# Side-chain substitutions in a minibinder against Q9ZU90

The target, UniProt Q9ZU90: MKTELEEEEEEEWRSVHEVLLIVLPYLHSLFELLSMIRVSRSLRDAIRDETALWTKLVIEPPLSSRLTDDILSEFSSKSAGKLKTLILRQCLMVTNKGLRRVVDANPLITKIIVPGCSGLTPEGIMECVESLSKNNHKLETLHINGVNGFTKQHLSALYTYLSSEGTIDLEVCPKCDEVRMIPSCSRESCNQKQRKCRGCWLCIPRCAECAVCLVGSDTESQEAACGNDDVLCLECWLVLPKCRFCNKPYCTNHSSRRHEIAITDAASRPSFECEACYYRAGTNPYEVDYQI

The starting 100-residue minibinder: TDQERINDYMQEANELQDEGNYELAVLMFMLAIFISREHNDKTMVAQIYNRLATLFSQMGNHELAIWWYRFALDVATELGDQETIQDVRDELERIKSQHE

Predicted complex (target, then binder):
């Protein structure tokens, strides 16, 4: 009995640590790590002591709304200068100075992915990338879509700091000649060398959900509830939930705009109402006048 | 197949959670959520978020439970899943009313 109990405890302890090592490559965000830290002291200590967990720092909602330059420095410091991947999504309070501090402390960074960080500027990004390049270090990935004001000169200079196979998520749009994100198109009929669908969102009509191009006689666009002339391919339109009144869906990015119908509503109930239908009908003082 | 792997991880995680082995339960949920995200299985992602929220509520960490319920609510809203939306709202109201 004593021996069996000791064996079970060893297997359980060894199993937790072994499973953690298997989970490491799949951990996505700081919020997930901080949540697991709250599960037990044993898991907290294992996560704190495992330096491989801290070579990648991913901060996204909800933590991103609270992220200041000082907090960013605090969490990036847990890598002890070995941070390789920095992903900040919608971190509106992070400034050029905050990013520069992280980069200066972590000369091994190979991936910087900062979508929606409106406190950053092209000049701030250039300074960080220049700082990383000083020791023959080559950045592999730079995703900066959402930082306004990049020029062709910026883009050209950035590529001199990247590895030969490094990627930037911006390029010169072949249609408007501006530095833009150019979505890839997954249509079988679209070949990146043979198709006229290469272009930014302003130049090429695309499905708001899957980004496939909607040009050509064999493609039909469907109206979305999202507004701003957003359209969908038929395939996405068919699978997305629809407004009960106008039969238009939101894309996934705009699904929070749905007006969900309370289960206690006395009238016949669609699953949701889009904003346009909600505000068109929301002030009707004769809601039951068709019942006579 | 990946669907069979998700189901196995979920079953194991639920059993571990029922036994109070929250350490391994959380890790199994994280494996299931990774595969579910790769397959864009948003129904499964919402279920896992809900189970994580329940796990943190069982541990008495109501602040984290509320955030994981909010994640579940966001995904259920994308799906138009009214039953899940209402269930999560009821749980959020229950937790908030107990701590005022």
């Amino acid at each position: 009995m004593k021996t069996e109990l000791e064996e079970e405890e060893e297997e359980e302890w060894r199993s937790v640590h072994e499973v953690l090592l298997i989970v490491l490559p799949y951990l996505h965000s700081l919020f997930e790590l901080l949540s697991m830290i709250r599960v037990s002291r044993s898991l907290r200590d294992a996560i704190r002591d495992e330096t491989a967990l801290w070579t990648k720092l991913v901060i996204e909602p909800p933590l991103s709304s609270r992220l200041t330059d000082d907090i960013l420095s605090e969490f990036s410091s847990k890598s002890a200068g070995k941070l390789k991947t920095l992903i900040l999504r919608q971190c509106l309070m992070v400034t050029n100075k905050g990013l520069r501090r992280v980069v200066d402390a972590n000369p091994l960074i190979t991936k910087i992915i900062v979508p929606g960080c409106s406190g950053l500027t092209p000049e701030g990004i250039m300074e960080c990338v220049e700082s990383l390049s000083k020791n023959n270090h080559k950045l592999e990935t730079l995703h900066i879509n959402g930082v306004n004001g990049f020029t062709k000169q910026h883009l050209s200079a950035l590529y001199t700091y990247l590895s030969s196979e490094g990627t930037i998520d911006l390029e010169v749009c072949p249609k408007c000649d501006e530095v833009r994100m150019i979505p890839s198109c997954s249509r079988e009929s679209c070949n990146q060398k043979q198709r006229k669908c290469r272009g930014c969102w302003l130049c090429i009509p695309r499905c708001a959900e899957c980004a496939v191009c909607l040009v050509g006689s064999d493609t039909e666009s469907q109206e979305a509830a999202c507004g701003n002339d957003d359209v969908l391919c038929l395939e996405c339109w068919l699978v997305l939930p629809k407004c009960r009144f106008c039969n238009k869906p939101y894309c996934t990015n705009h699904s929070s705009r749905r007006h969900e119908i309370a289960i206690t509503d006395a009238a016949s109930r669609p699953s949701f109402e889009c904003e346009a239908c909600y505000y068109r009908a929301g002030t009707n003082p004769y809601e039951v006048d068709y019942q006579i | 197949t990946d669907q069979e792997r998700i189901n196995d991880y979920m079953q194991e995680a639920n059993e571990l959670q029922d036994e109070g082995n929250y350490e391994l339960a959380v890790l199994m949920f994280m494996l299931a959520i990774f595969i579910s995200r790769e397959h864009n299985d948003k129904t499964m992602v919402a279920q896992i978020y809900n189970r994580l929220a329940t796990l943190f509520s069982q541990m008495g960490n109501h602040e984290l439970a509320i955030w994981w319920y909010r994640f579940a609510l966001d995904v259920a809203t994308e799906l138009g899943d009214q039953e899940t939306i209402q269930d999560v709202r009821d749980e959020l109201e229950r937790i908030k009313s107990q701590h005022e």

The site is mostly helical. Binder helix 2 lays nonpolar side chains along target V16, V19, L20, V23, Y26 and M36, flanked by polar contacts with target S40 and E32. Binder helices 3 and 4 cover target F31, S35, R38, V39 and P62.

All structures and binding effects here are calculated, and only experiments could confirm them. Each mutant is built from and compared with the working design, the best so far.

## L24M and M30F

For this mutant, predicted binding stays about the same. Binder M24 touches target V16 and V19 as leucine did. Binder F30 keeps methionine's contacts with target E32 and M36 and also reaches target L27, without evident benefit. Neither substitution is kept.

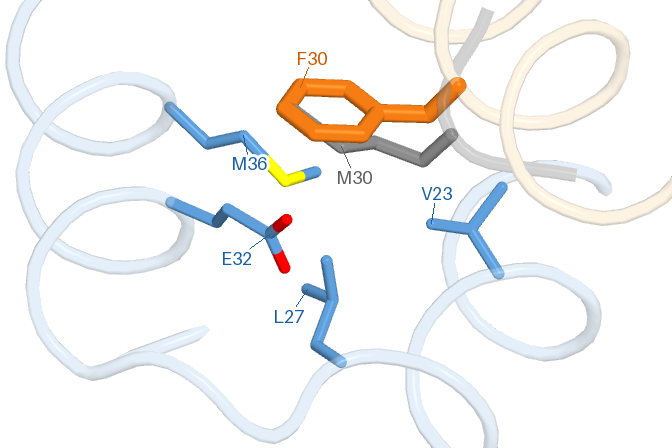
M30F beside target V23, L27, E32 and M36, with the old side chain gray, the new one orange and target residues blue. Only one of the repeated predictions is pictured each time, with dashes for its possible hydrogen bonds; the text goes by what most predictions agree on, which may be fewer bonds.

## M30F and Q86E

This mutant shows slightly reduced binding in the prediction. Binder F30 again meets target E32 and M36, while position 86 loses a marginal contact with target I263. These small changes offer no firm explanation, and the starting design stays.

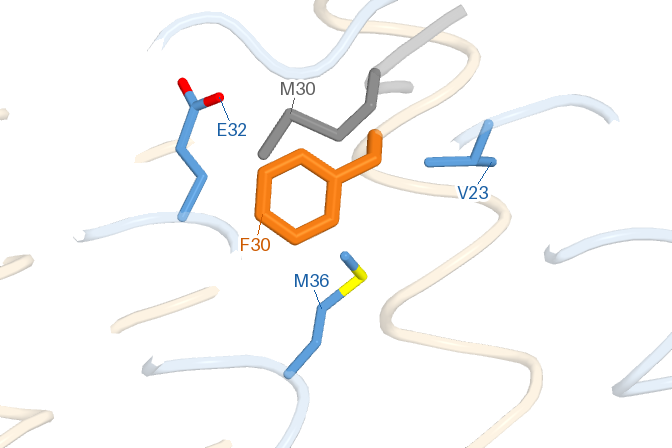
M30F with target V23, E32 and M36.

## M30F and Q82D

Modelled binding resembles that of the working design. Binder F30 retains methionine's partners, and D82 grazes target P270 where glutamine had no stable contact. A salt bridge appears between binder E63 and target R66, but binder V26 leaves target M36. Nothing is carried forward.

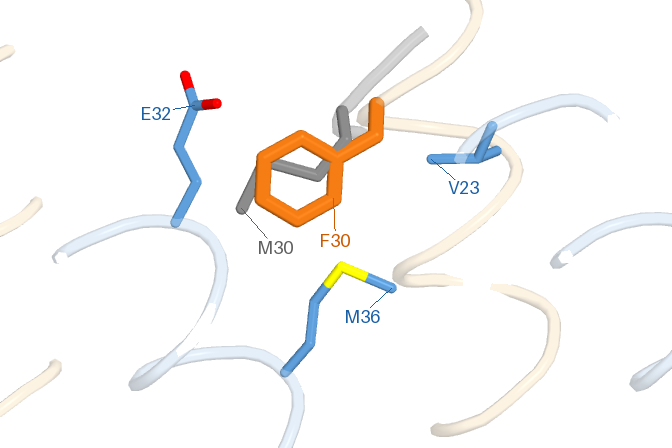
M30F near target V23, E32 and M36.

## E23W and L79W

Versus the working design, this mutant is predicted to bind far worse, and it is dropped. Binder E23 had touched target V16 and hydrogen-bonded to target S40, whereas L79 had no lasting contact. The mutant cannot be placed reliably. Losing the hydrogen bond or accommodating either bulky tryptophan could be responsible.

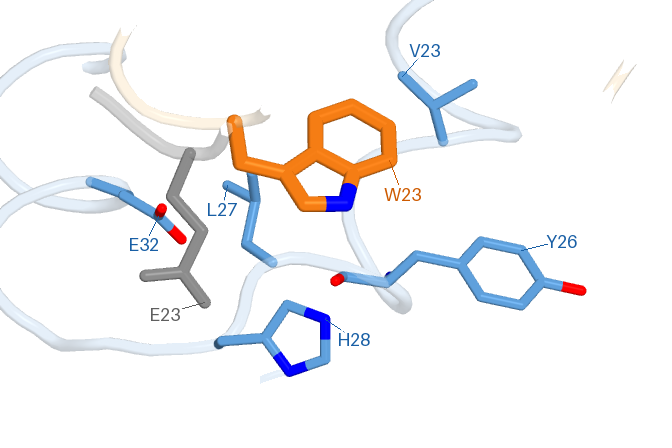
E23W, with the old binder overlaid on the new pose, near target V23, Y26, L27, H28 and E32.

## M30F and L64F

With these installed, the binder is expected to prove slightly superior. Binder F30 keeps the same partners. F64 retains leucine's contacts with target F31, S35 and R38 and adds L34, so the broader ring may cover this helical surface more fully. Neither substitution is tested alone, and both enter the working design.

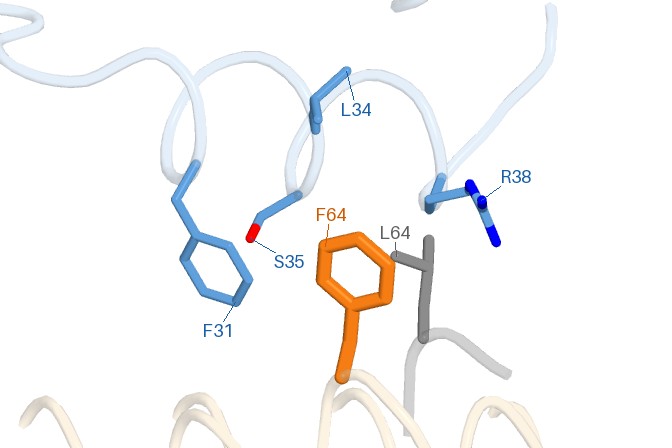
L64F against target F31, L34, S35 and R38.

## V45E, L55A and F64L

For this mutant, computed binding deteriorates. Leucine at binder position 64 gives up target L34, the binder shifts, and its M59 leaves target V39. Positions 45 and 55 make no stable target contact before or after, but a new charge and a smaller side chain might disturb the binder's own packing. The mutant is discarded.

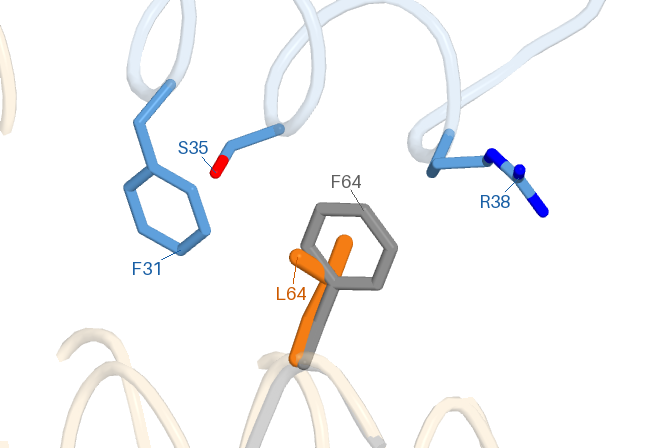
F64L, with the old binder overlaid on the new pose, near target F31, S35 and R38.

## N61E and W67Y

This mutant shows improved predicted binding and becomes the working design. Binder N61 only brushed target R38, while the longer, negative glutamate lies against it and forms a salt bridge. Binder Y67 keeps tryptophan's contacts with target F31 and P62, adds L63 and hydrogen-bonds to R66. Both substitutions offer polar partners to target arginines, and either could account for the gain.

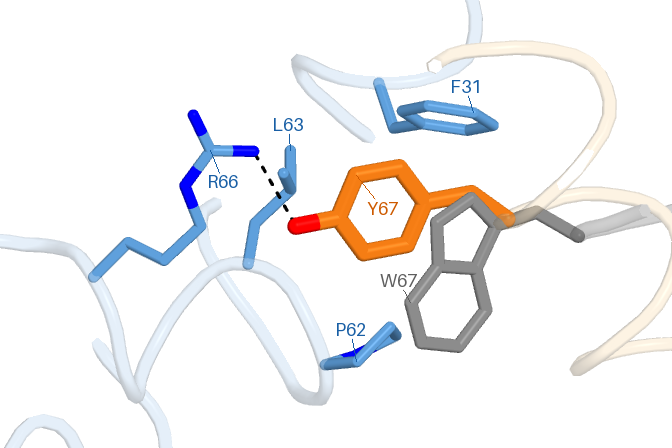
W67Y among target F31, P62, L63 and R66.

## E61N, F64I and Y67W

Modelled binding trails that of the working design, which stays. Binder N61 trades the salt bridge for a hydrogen bond to the backbone of target R38. The branched I64 misses target F31 and L34, and W67 loses target L63 and R66. Any of these losses could contribute.

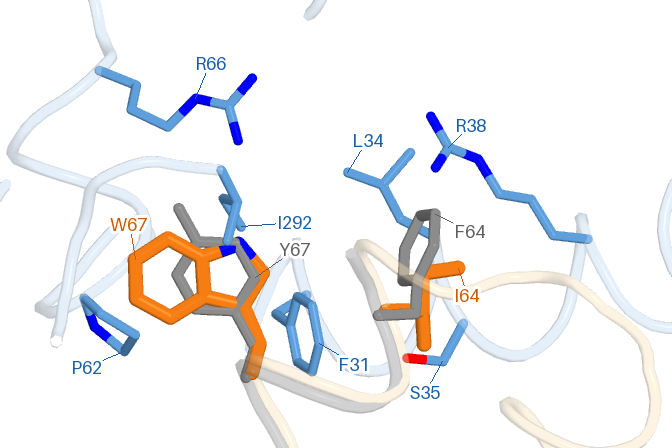
F64I and Y67W with target F31, L34, S35, R38, P62 and R66.

## Y22K, L24M, T77F and R89K

Versus the working design, this mutant is predicted to bind about equally well, and it is not adopted. Binder positions 22 and 24 keep their partners. F77 exchanges target R258 for P241, S271 and F272. K89 stays against target E260, adding I263 and hydrogen bonds to the target backbone. Losses along binder helix 2 may offset these additions.

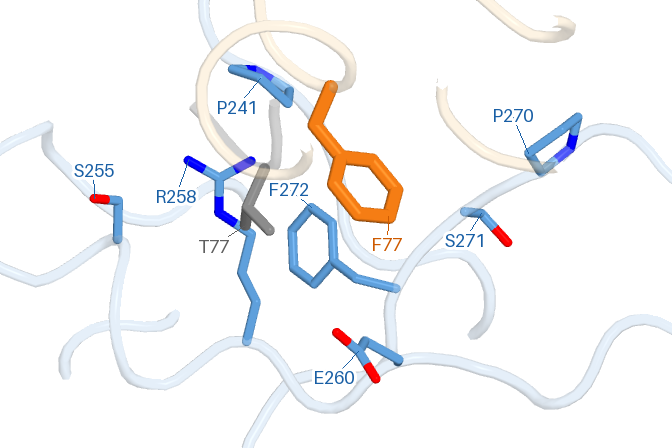
T77F amid target P241, R258, E260, S271 and F272.

## E61D, F64L and Y67W

With these installed, the binder is expected to be inferior. The shorter binder D61 preserves the salt bridge to target R38 but no longer lies along it. L64 loses target L34, and W67 loses target L63 and touches R66 without a hydrogen bond. Keeping the charge pair is apparently not enough, and the mutant is set aside.

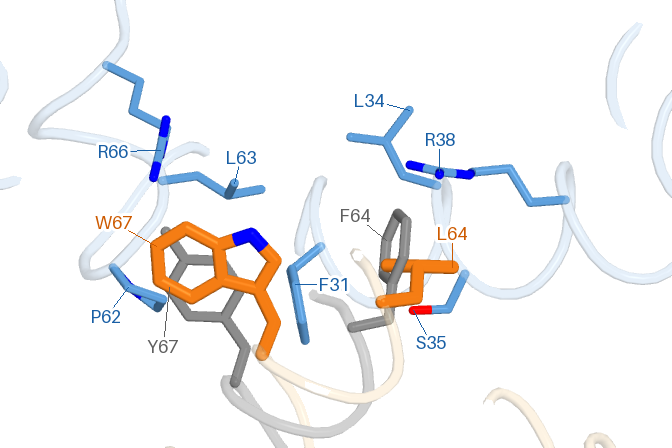
F64L and Y67W with target F31, L34, S35, R38, P62, L63 and R66.

## I33L, M59L, R70Q and K96E

For this mutant, predicted binding improves slightly, and all four substitutions are kept. Binder L59 rests on target V39 as methionine did, while the other three positions have no consistent target contact before or after. The contacts do not explain the gain.

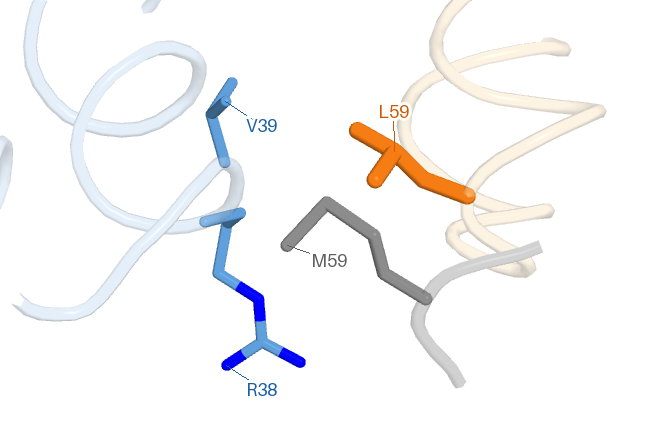
M59L beside target R38 and V39.

## L27W, L31H, F56L, L59Y and Y67F

This mutant shows greatly reduced computed binding, has no dependable pose and is rejected. Binder L27 and L31 had covered the nonpolar patch around target V23, and F56 and L59 had shared target V39. Added bulk or polarity may fit these surfaces poorly. F67 also lacks tyrosine's hydroxyl, the likely partner of target R66.

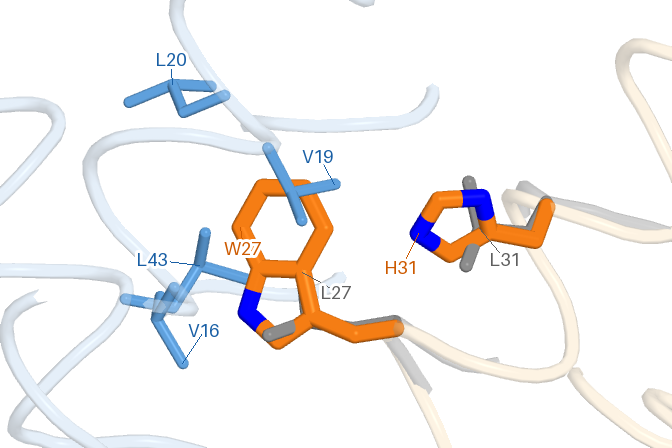
L27W and L31H, with the old binder overlaid on the new pose, near target V16, V19, L20 and L43.

## L31I, F34L, F64M, Y67K and W68M

Predicted binding falls far behind that of the working design, which is retained. Binder L31 and F34 had met target V23 and Y26, while binder F64, Y67 and W68 surrounded target F31. Removing so much aromatic surface, along with W68's hydrogen bond to target S35, plausibly undermines the interface. The new pose is too uncertain to interpret.

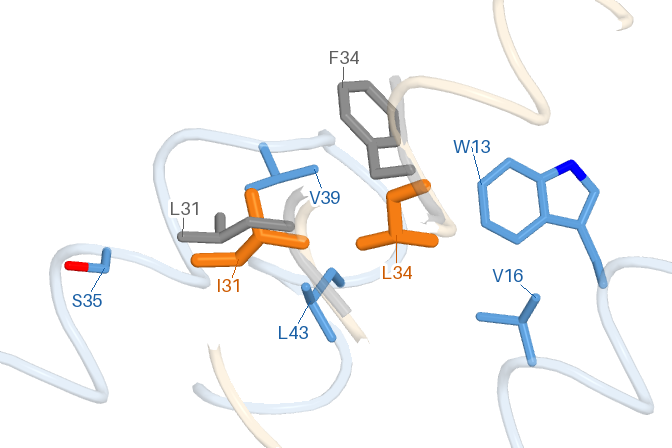
F34L and L31I, with the old binder overlaid on the new pose, near target W13, V16, S35, V39 and L43.

## F64L and Y67W

Versus the working design, this mutant binds worse in the model and is dropped. Binder L64 loses target L34 and S35, and W67 loses the hydrogen bond to target R66. Binder E61 is untouched, so this pair lowers predicted binding without any substitution there.

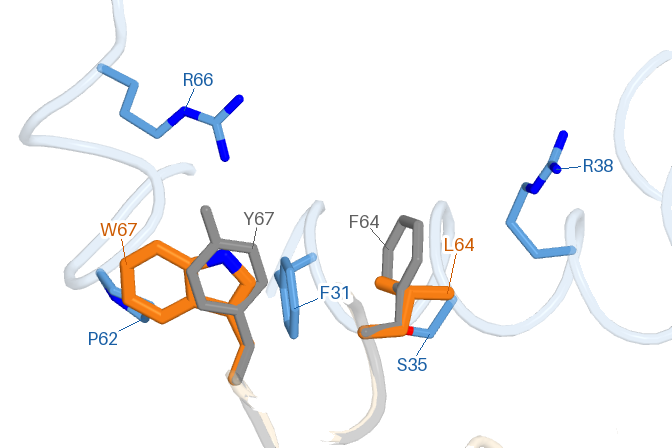
F64L and Y67W, with the old binder overlaid on the new pose, near target F31, S35, R38, P62 and R66.

## R5E, I35R, I66E, Y67W and I85F

With these installed, the binder is expected to prove superior, and all five are carried forward. Binder W67 gives up the hydrogen bond but lies against target F31, P62, L63 and R66. F85 reaches target P270, which isoleucine did not, and aromatic rings often pair well with proline. Binder positions 5, 35 and 66 remain without stable target contacts.

No single substitution can be credited. However, each earlier return to W67 also removed F64, which suggests that tryptophan is acceptable while that neighboring ring remains.

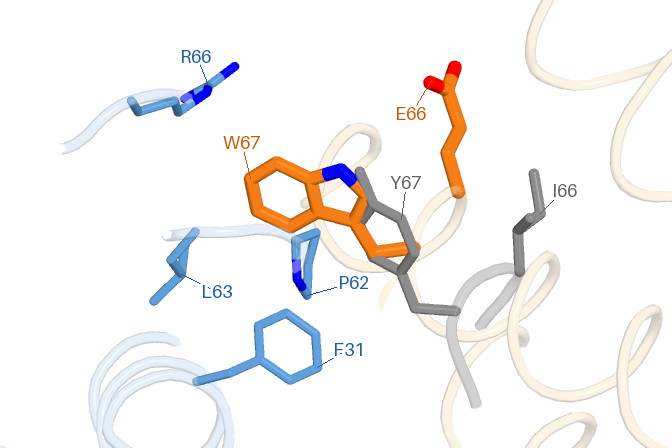
Y67W and I66E with target F31, P62, L63 and R66.

## G80Q

For this mutant, predicted binding is essentially unchanged. Binder G80 only skimmed target R269 and P270, whereas Q80 makes a backbone hydrogen bond to R269. Meanwhile, binder E23 loses its hydrogen bond to target S40, perhaps cancelling any benefit. Glycine stays.

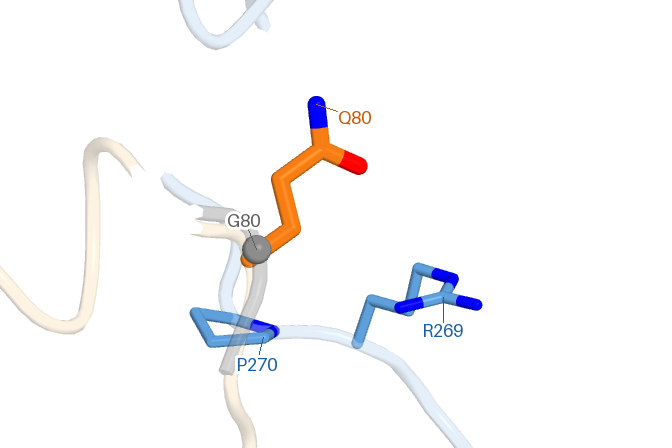
G80Q beside target R269 and P270.

## R89N

This mutant shows about the same modelled binding and is not kept. Binder R89 formed a salt bridge with target E260, while the short, neutral asparagine finds no steady partner. That bridge seems to contribute little, as is common for charge pairs exposed to water.

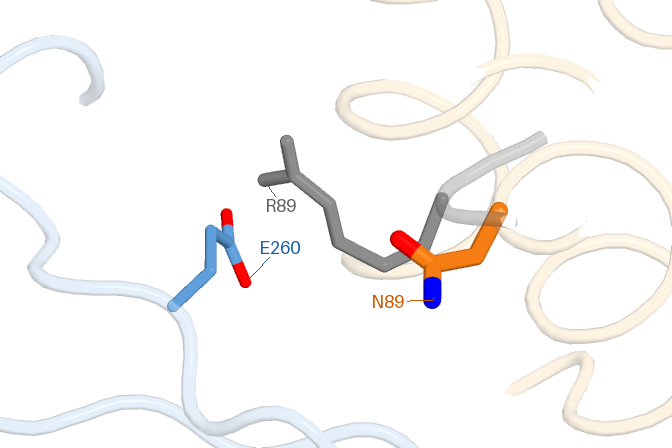
R89N with target E260.

## What the predictions favor

The best design overall: TDQEEINDYMQEANELQDEGNYELAVLMFFLALFRSREHNDKTMVAQIYNRLATLFSQLGEHEFAEWWYQFALDVATELGDQETFQDVRDELERIESQHE

It carries R5E, M30F, I33L, I35R, M59L, N61E, L64F, I66E, R70Q, I85F and K96E, and is predicted to bind far better than the starting design.

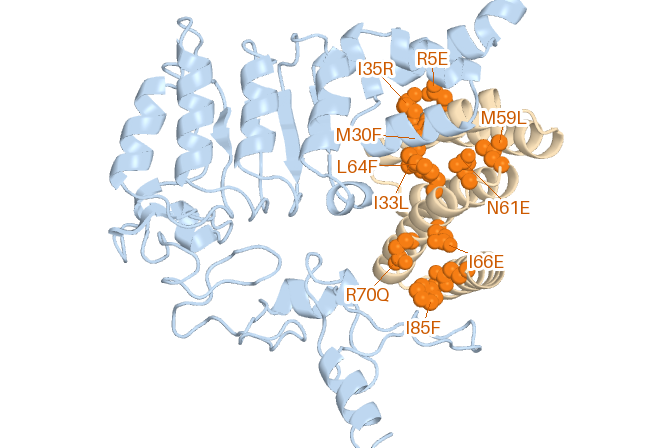
The final complex, with the target pale blue, the binder pale orange and side chains that differ from the start as orange spheres.

The predictions favor an aromatic cluster around target F31, made of binder F64, tryptophan or tyrosine at 67, W68 and F71. Every mutant that replaces F64 fares worse, although each has other substitutions too. The favored design also keeps nonpolar binder residues at 24, 27, 31 and 34 along the target helix from V16 to Y26, and at 56 and 59 against target V39. Methionine and phenylalanine both appear acceptable at binder position 30.

Around this core, the favored binder places E23 by target S40, E61 by target R38 and F85 by target P270, though their separate contributions are unresolved. Binder positions 80 and 89 appear tolerant of the substitutions tried. The predictions argue against stripping the aromatic cluster, introducing tryptophans at 23 and 79 together, or combining bulky and polar replacements over the target's nonpolar patches.